A tryptophan, the only one in the chain, marked the site on the target, a bacterial DUF2493 domain-containing protein. Near it, a helix bearing acidic side chains turned into a β-strand. The binder was a nanobody, numbered here sequentially along its chain. All structures and outcomes below came from computation, and none from experiment.

Target sequence: MRVAIVGSRRFSDPERVTDYVKSLPPRASIITGSASGVDAAATKAARAKGIPVQVMPASFDELADASKSAARNQRLVDACDVLVAFWDGASKGTRATVERALDSGKEVHVFVLTKLG

Starting nanobody: QVQLVESGGGLVQPGGSLRLSCAASGFTFSFRGMNWVRQPPGKGLEWVSAINKDGSKTYYADSVEGRFTIIRDNDKKMVYLQMTSLKTEDTAVYYCARVISTIKTRNFVFGPPEGQGTQVTVSS

The two are predicted to dock like this:
């Protein structure tokens, strides 16, 4: 089971990410983006549990160009069976990735930050 | 282009009935859970009801359970809200919206309204 983990830049509770990764079955694998925030917490927890991690970072061009950003997000969605988002409730980028995964027929779970940032 | 168009609202007396409709286009409707939310005058959005993508699970706010029924028709890309035993506190603008998570239990995440809504006014 390939699990994509995405998160809002302002999701400030990395222990929720760690707890989710600890709950994964032994045959799971994780796909993350950059090496900071949610992605870093997911990578650290996966390595501690011995779960394989694929890092799929966005290039500078992809971050600066909406068309290239959308194409990269579709590649991330296509590579997973389940997408899990840690969302601050406001990030349009995280929401867009969630919507893309749902519209691609993927199973999607969303953890929302409960305190206002 | 995603469009959700609500209709079927109106003025009704307490105890009356209305059926709201939501026409969807611009996305794969059968992949998406759907919900109704409402905005009473001068207040924020209040969740009303939700239905999973194949219609096998339905959920209701406590304030409407037993009185409202959510229905979907994936062939016609429609969601309906059958409302009965209407009360003055049901007065609101009603919106349909896509759910932004997989619906497995009552614990799911709503998207914001994407249409203009339809006004329901319950008054003597």

In the starting model, binder F31 lay against target D103, S104 and G105 at the end of the helix, while binder R32 formed salt bridges with E99 and D103. Binder T102 hydrogen-bonded to the backbone of target V108, and binder K104 paired with target E107. Each variant was built on, and compared with, the best design so far, called the reference. All substitutions were in the binder.

I100L/P112N had a positive predicted effect and became the reference. Binder I100 had packed only on the target tryptophan, W87, whereas leucine also reached R95 and E99 on the helix. Binder N112 gave up the proline's contact with target R95, binder R32 lost its bridge to E99, and binder V109 left W87. Leucine's shape may have suited the helix better, but neither substitution was tested alone.

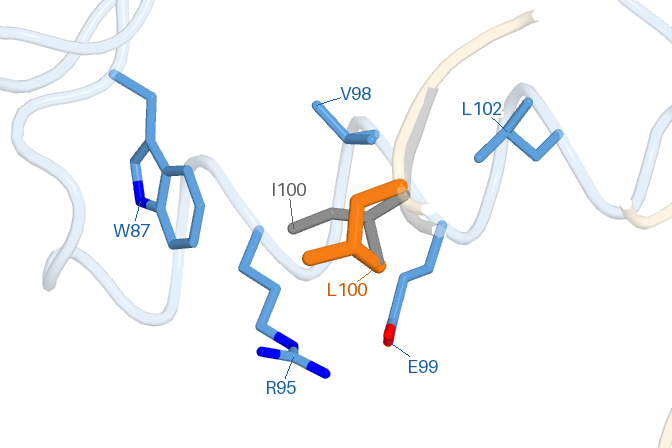
I100L is shown near target W87, R95 and E99, with the old side chain gray, the new one orange and target residues blue. Only one of the repeated predictions is pictured each time, with dashes for its possible hydrogen bonds; the text counts only contacts that most of the models share.

For F31I/V109F, the predicted effect was strongly negative. Binder F31 had covered the helix end and V109 had touched target V110 and V112, but the variant could not be placed reliably. Either the lost ring or the added bulk could have been responsible.

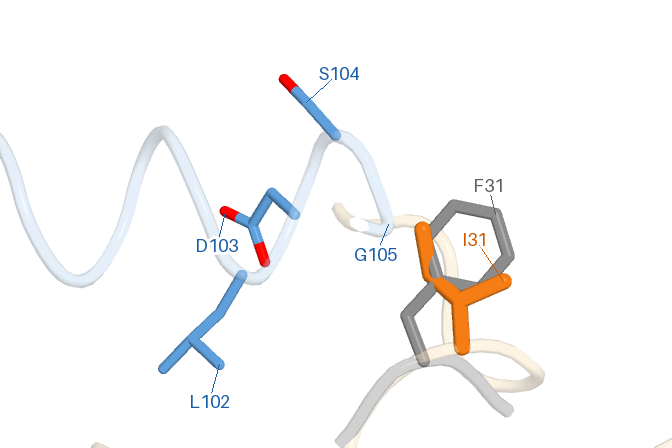
F31I is shown beside target D103, S104 and G105.

L100V/S101F also had a large negative predicted effect. Binder L100 had rested on target W87, R95 and E99, and binder S101 on target V110; no dependable arrangement replaced these contacts. Valine may have been too short, or phenylalanine too large for the space beside the strand.

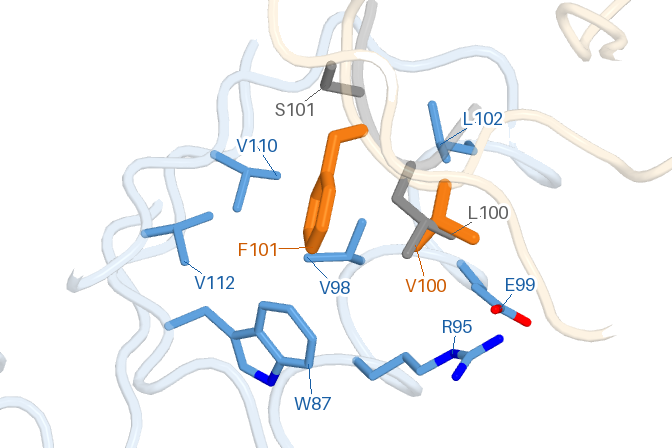
L100V/S101F is shown with target W87, R95, E99 and V110.

The predicted effect of L100T was negative. Leucine's packing gave way to glancing contacts with target R95, V98, E99, L102 and V110, although binder R32 regained its salt bridge to E99. A smaller, more polar side chain probably filled this largely hydrophobic recess less well.

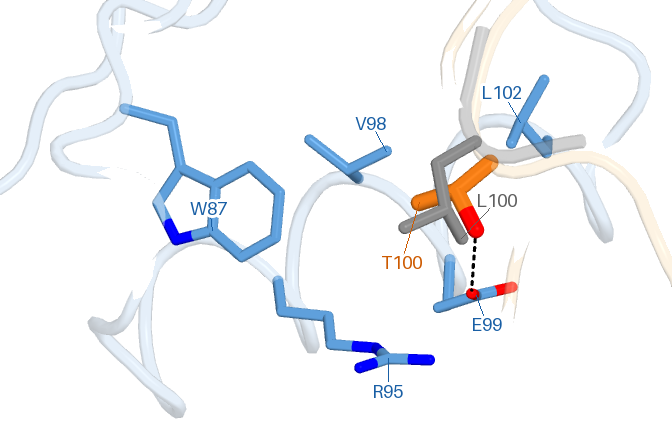
L100T is shown among target W87, R95, V98, E99 and L102.

R32H/K53D was strongly negative in its predicted effect. Binder R32 had packed on target L102 and paired with D103, while binder K53 had only grazed G105. The variant found no convincing fit, perhaps because both substitutions removed positive charge near an acidic helix.

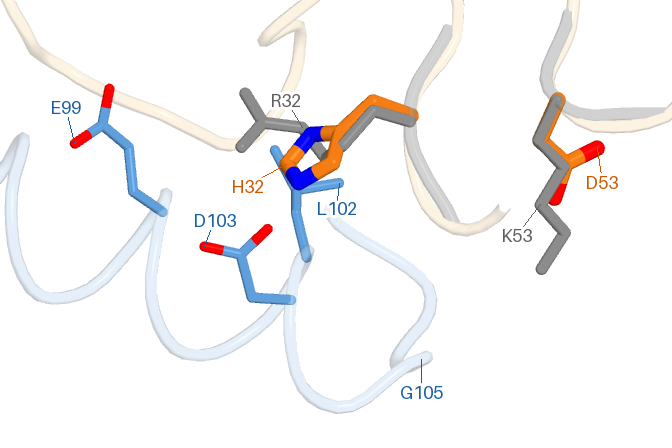
R32H/K53D is overlaid on the reference pose near target E99, L102, D103 and G105.

F31D produced a large negative predicted effect. The ring had lain across target D103, S104 and G105, and without it the binder's position became uncertain. Aspartate offers little packing surface and would probably be repelled by target D103.

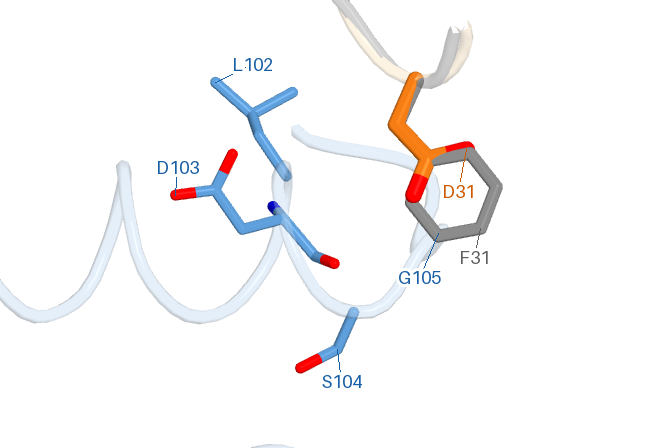
F31D is overlaid on the reference pose beside target D103, S104 and G105.

With R98G/T102F, the predicted effect was again strongly negative. Binder R98 had merely brushed target E99, but T102 had packed on E107 and hydrogen-bonded to V108. No reliable complex emerged. A bulky ring might have forced the backbones apart, or glycine might have loosened the base of the long binding loop, CDR3.

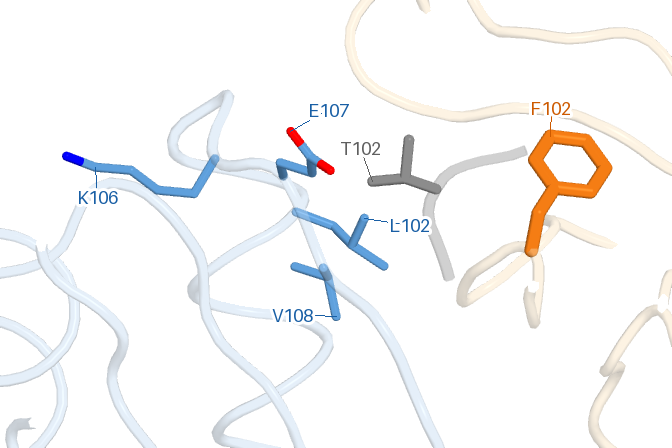
T102F is overlaid on the reference pose near target K106, E107 and V108.

F110P had a large positive predicted effect and was carried forward in the new reference. Neither phenylalanine nor proline made a persistent target contact here, so the contacts did not explain the gain. Proline restricts the backbone and may have held CDR3 in a suitable shape.

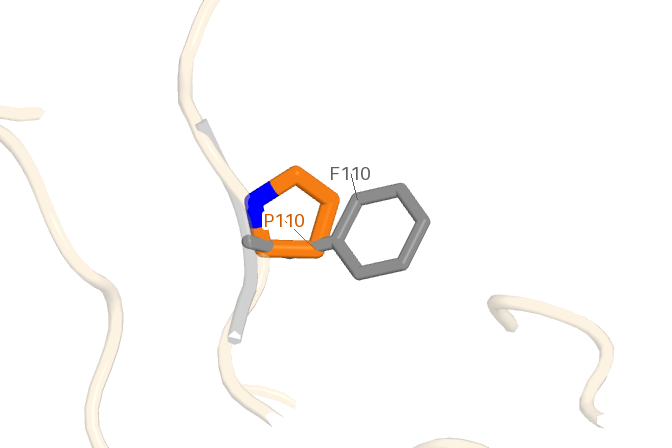
F110P is shown with no target residue close enough to draw.

The predicted effect of K104Y was strongly negative. Lysine had lain along target E107 and H109 and formed a salt bridge with E107, whereas tyrosine packed on target F111 instead. Losing the charge pair may have let the binder shift along the strand.

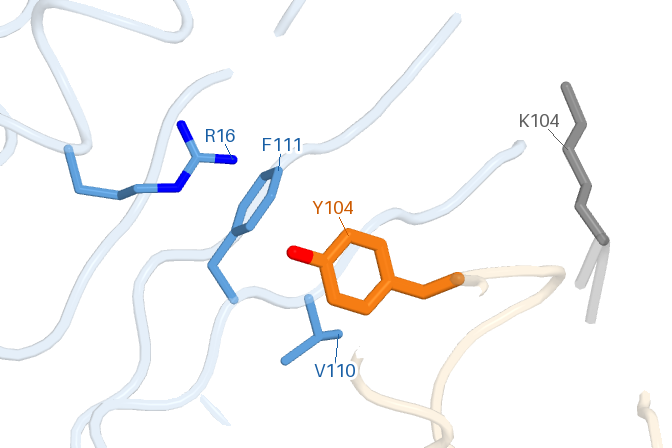
K104Y is shown near target R16, V110 and F111, with the reference binder overlaid on the variant's pose.

R98N carried a large negative predicted effect. Arginine had made only marginal contact with target D103 in this reference, yet the variant had no well-defined placement. So slight a contact hardly explained the result; arginine may have supported the loop or complemented the helix's negative charge.

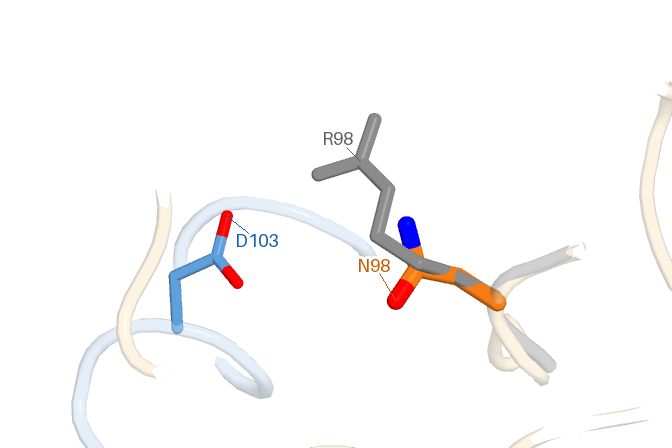
R98N is overlaid on the reference pose near target D103.

F31Y was essentially neutral in predicted effect, and the reference kept phenylalanine. Tyrosine covered the same target residues, D103, S104 and G105, suggesting that the ring mattered and the hydroxyl added little.

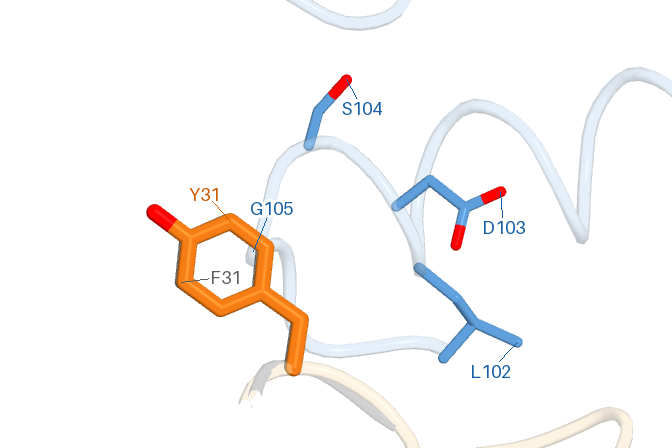
F31Y is shown beside target L102, D103, S104 and G105.

For T102S the predicted effect was also about neutral, and threonine stayed. Serine lost the packing on target E107 but preserved both the backbone pairing and the additional hydrogen bond to the V108 backbone. Those bonds apparently counted for more than threonine's methyl group.

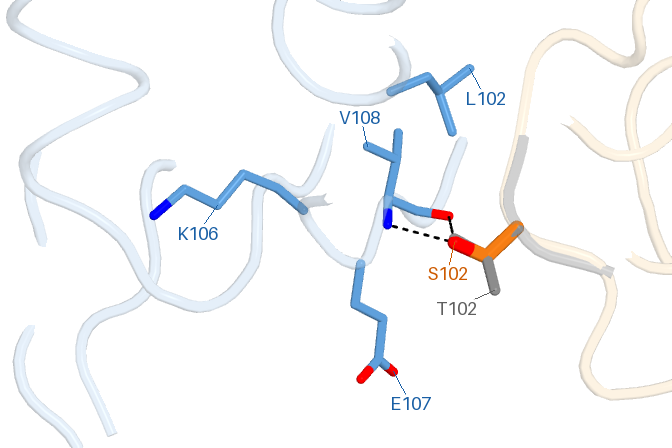
T102S is shown with target K106, E107 and V108.

L100K had a strongly negative predicted effect. Leucine had packed on target E99 in this reference, while the lysine variant could not be positioned with confidence. Although E99 offered an opposite charge, lysine was probably ill suited to nonpolar V98 and L102 and positive R95 nearby on the target.

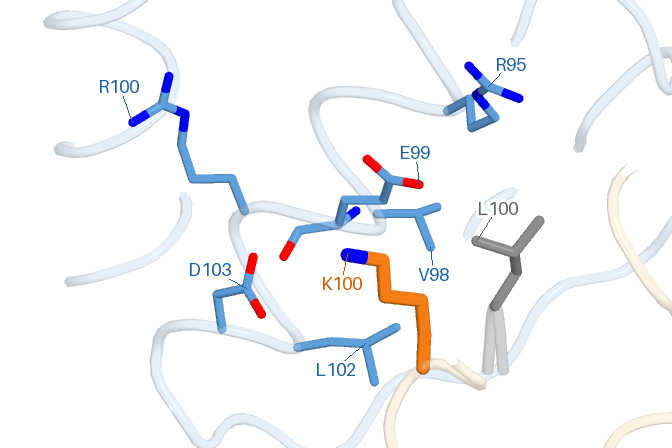
L100K is overlaid on the reference pose among target R95, V98, E99 and L102.

L100A likewise gave a large negative predicted effect. Leucine's packing on target E99 was not replaced by any trustworthy arrangement. Since alanine is nonpolar but tiny, the position seemed to need bulk as well as hydrophobicity.

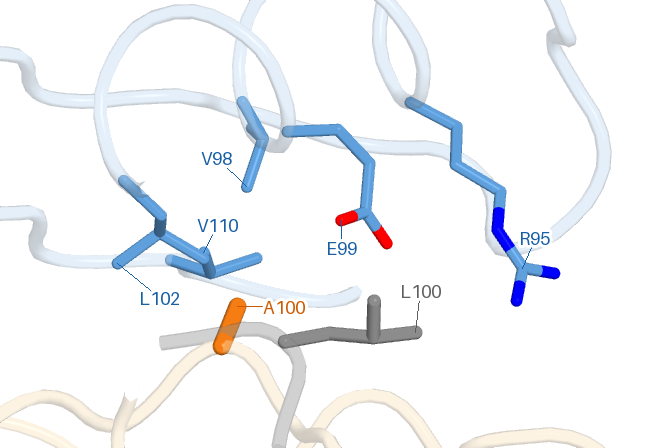
L100A is shown near target R95, V98, E99, L102 and V110.

The predicted effect of F31N/R106K was negative. Asparagine still touched target D103 and G105 and added a hydrogen bond to the D103 backbone, but lost S104. Binder R32 gained packing on D103, while binder position 106 had no lasting target contact before or after. The new contacts may not have repaid the loss of the ring, though a contribution from R106K could not be excluded.

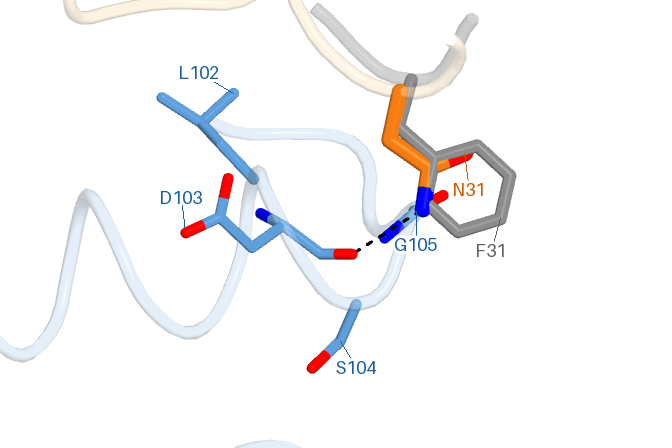
F31N is shown beside target D103, S104 and G105.

R32T was strongly negative in predicted effect. Arginine had leaned on target L102 and bridged to D103, and the model settled on no clear complex without it. Short, uncharged threonine presumably could do neither job.

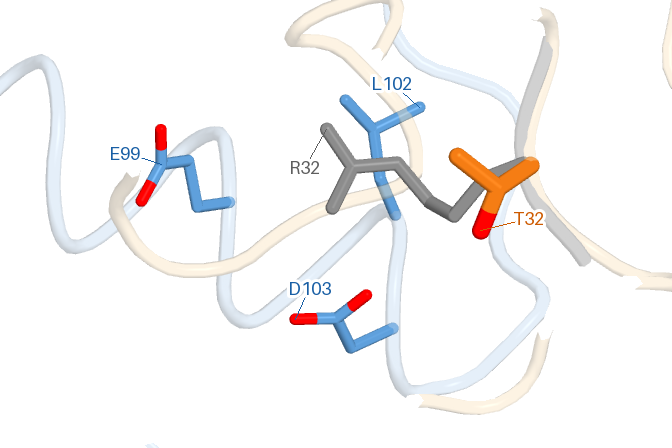
R32T is overlaid on the reference pose near target E99, L102 and D103.

K104H/V109L had a large negative predicted effect. Histidine still packed on target E107, but traded the salt bridge for a hydrogen bond and lost H109. At binder position 109, leucine extended the contact from target V110 to include W87 and V112. Broader packing thus did not ensure a better variant. The lost charge was a plausible cause, as with K104Y, although the substitutions were not separated.

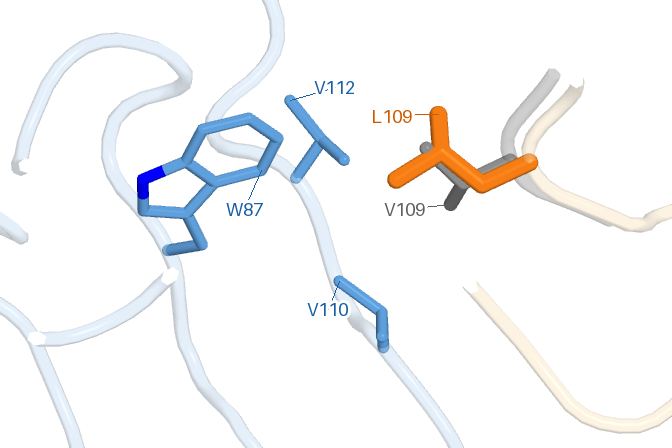
V109L is shown with target W87, V110 and V112.

The best design overall carried I100L/F110P/P112N. Its predicted effect relative to the start was strongly positive, and its interface was modelled with moderate confidence.

Final nanobody: QVQLVESGGGLVQPGGSLRLSCAASGFTFSFRGMNWVRQPPGKGLEWVSAINKDGSKTYYADSVEGRFTIIRDNDKKMVYLQMTSLKTEDTAVYYCARVLSTIKTRNFVPGNPEGQGTQVTVSS

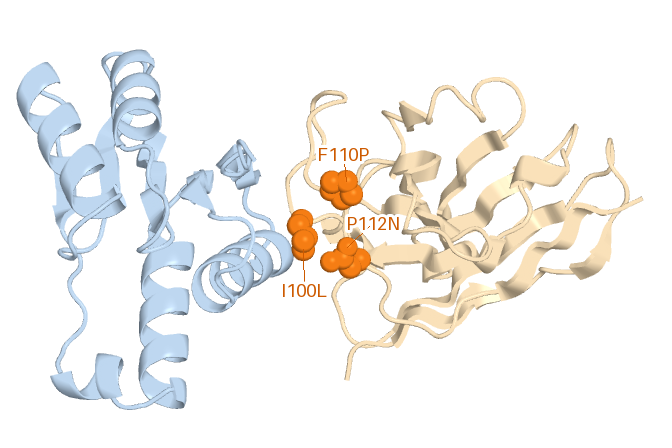
The whole final complex is shown with the target pale blue, the binder pale orange and the side chains that differ from the start as orange spheres.

The predictions favored a binder that held both the target's helix and the adjoining strand. On the helix side, this meant an aromatic ring, phenylalanine or tyrosine, at binder position 31 over target D103 to G105, arginine at 32 for target D103, and leucine at 100 against target E99. Along the strand, it meant threonine or serine at binder position 102, bonded to the target V108 backbone, and lysine at 104 for target E107. The modest side chains of binder S101 and V109 lay on target V110, though neither was varied alone. Proline at binder position 110 and arginine at 98 were favored despite little or no direct contact. The predictions argued against aspartate at 31, small, polar or charged residues at 100, and loss of the positive side chains at 32, 98 or 104.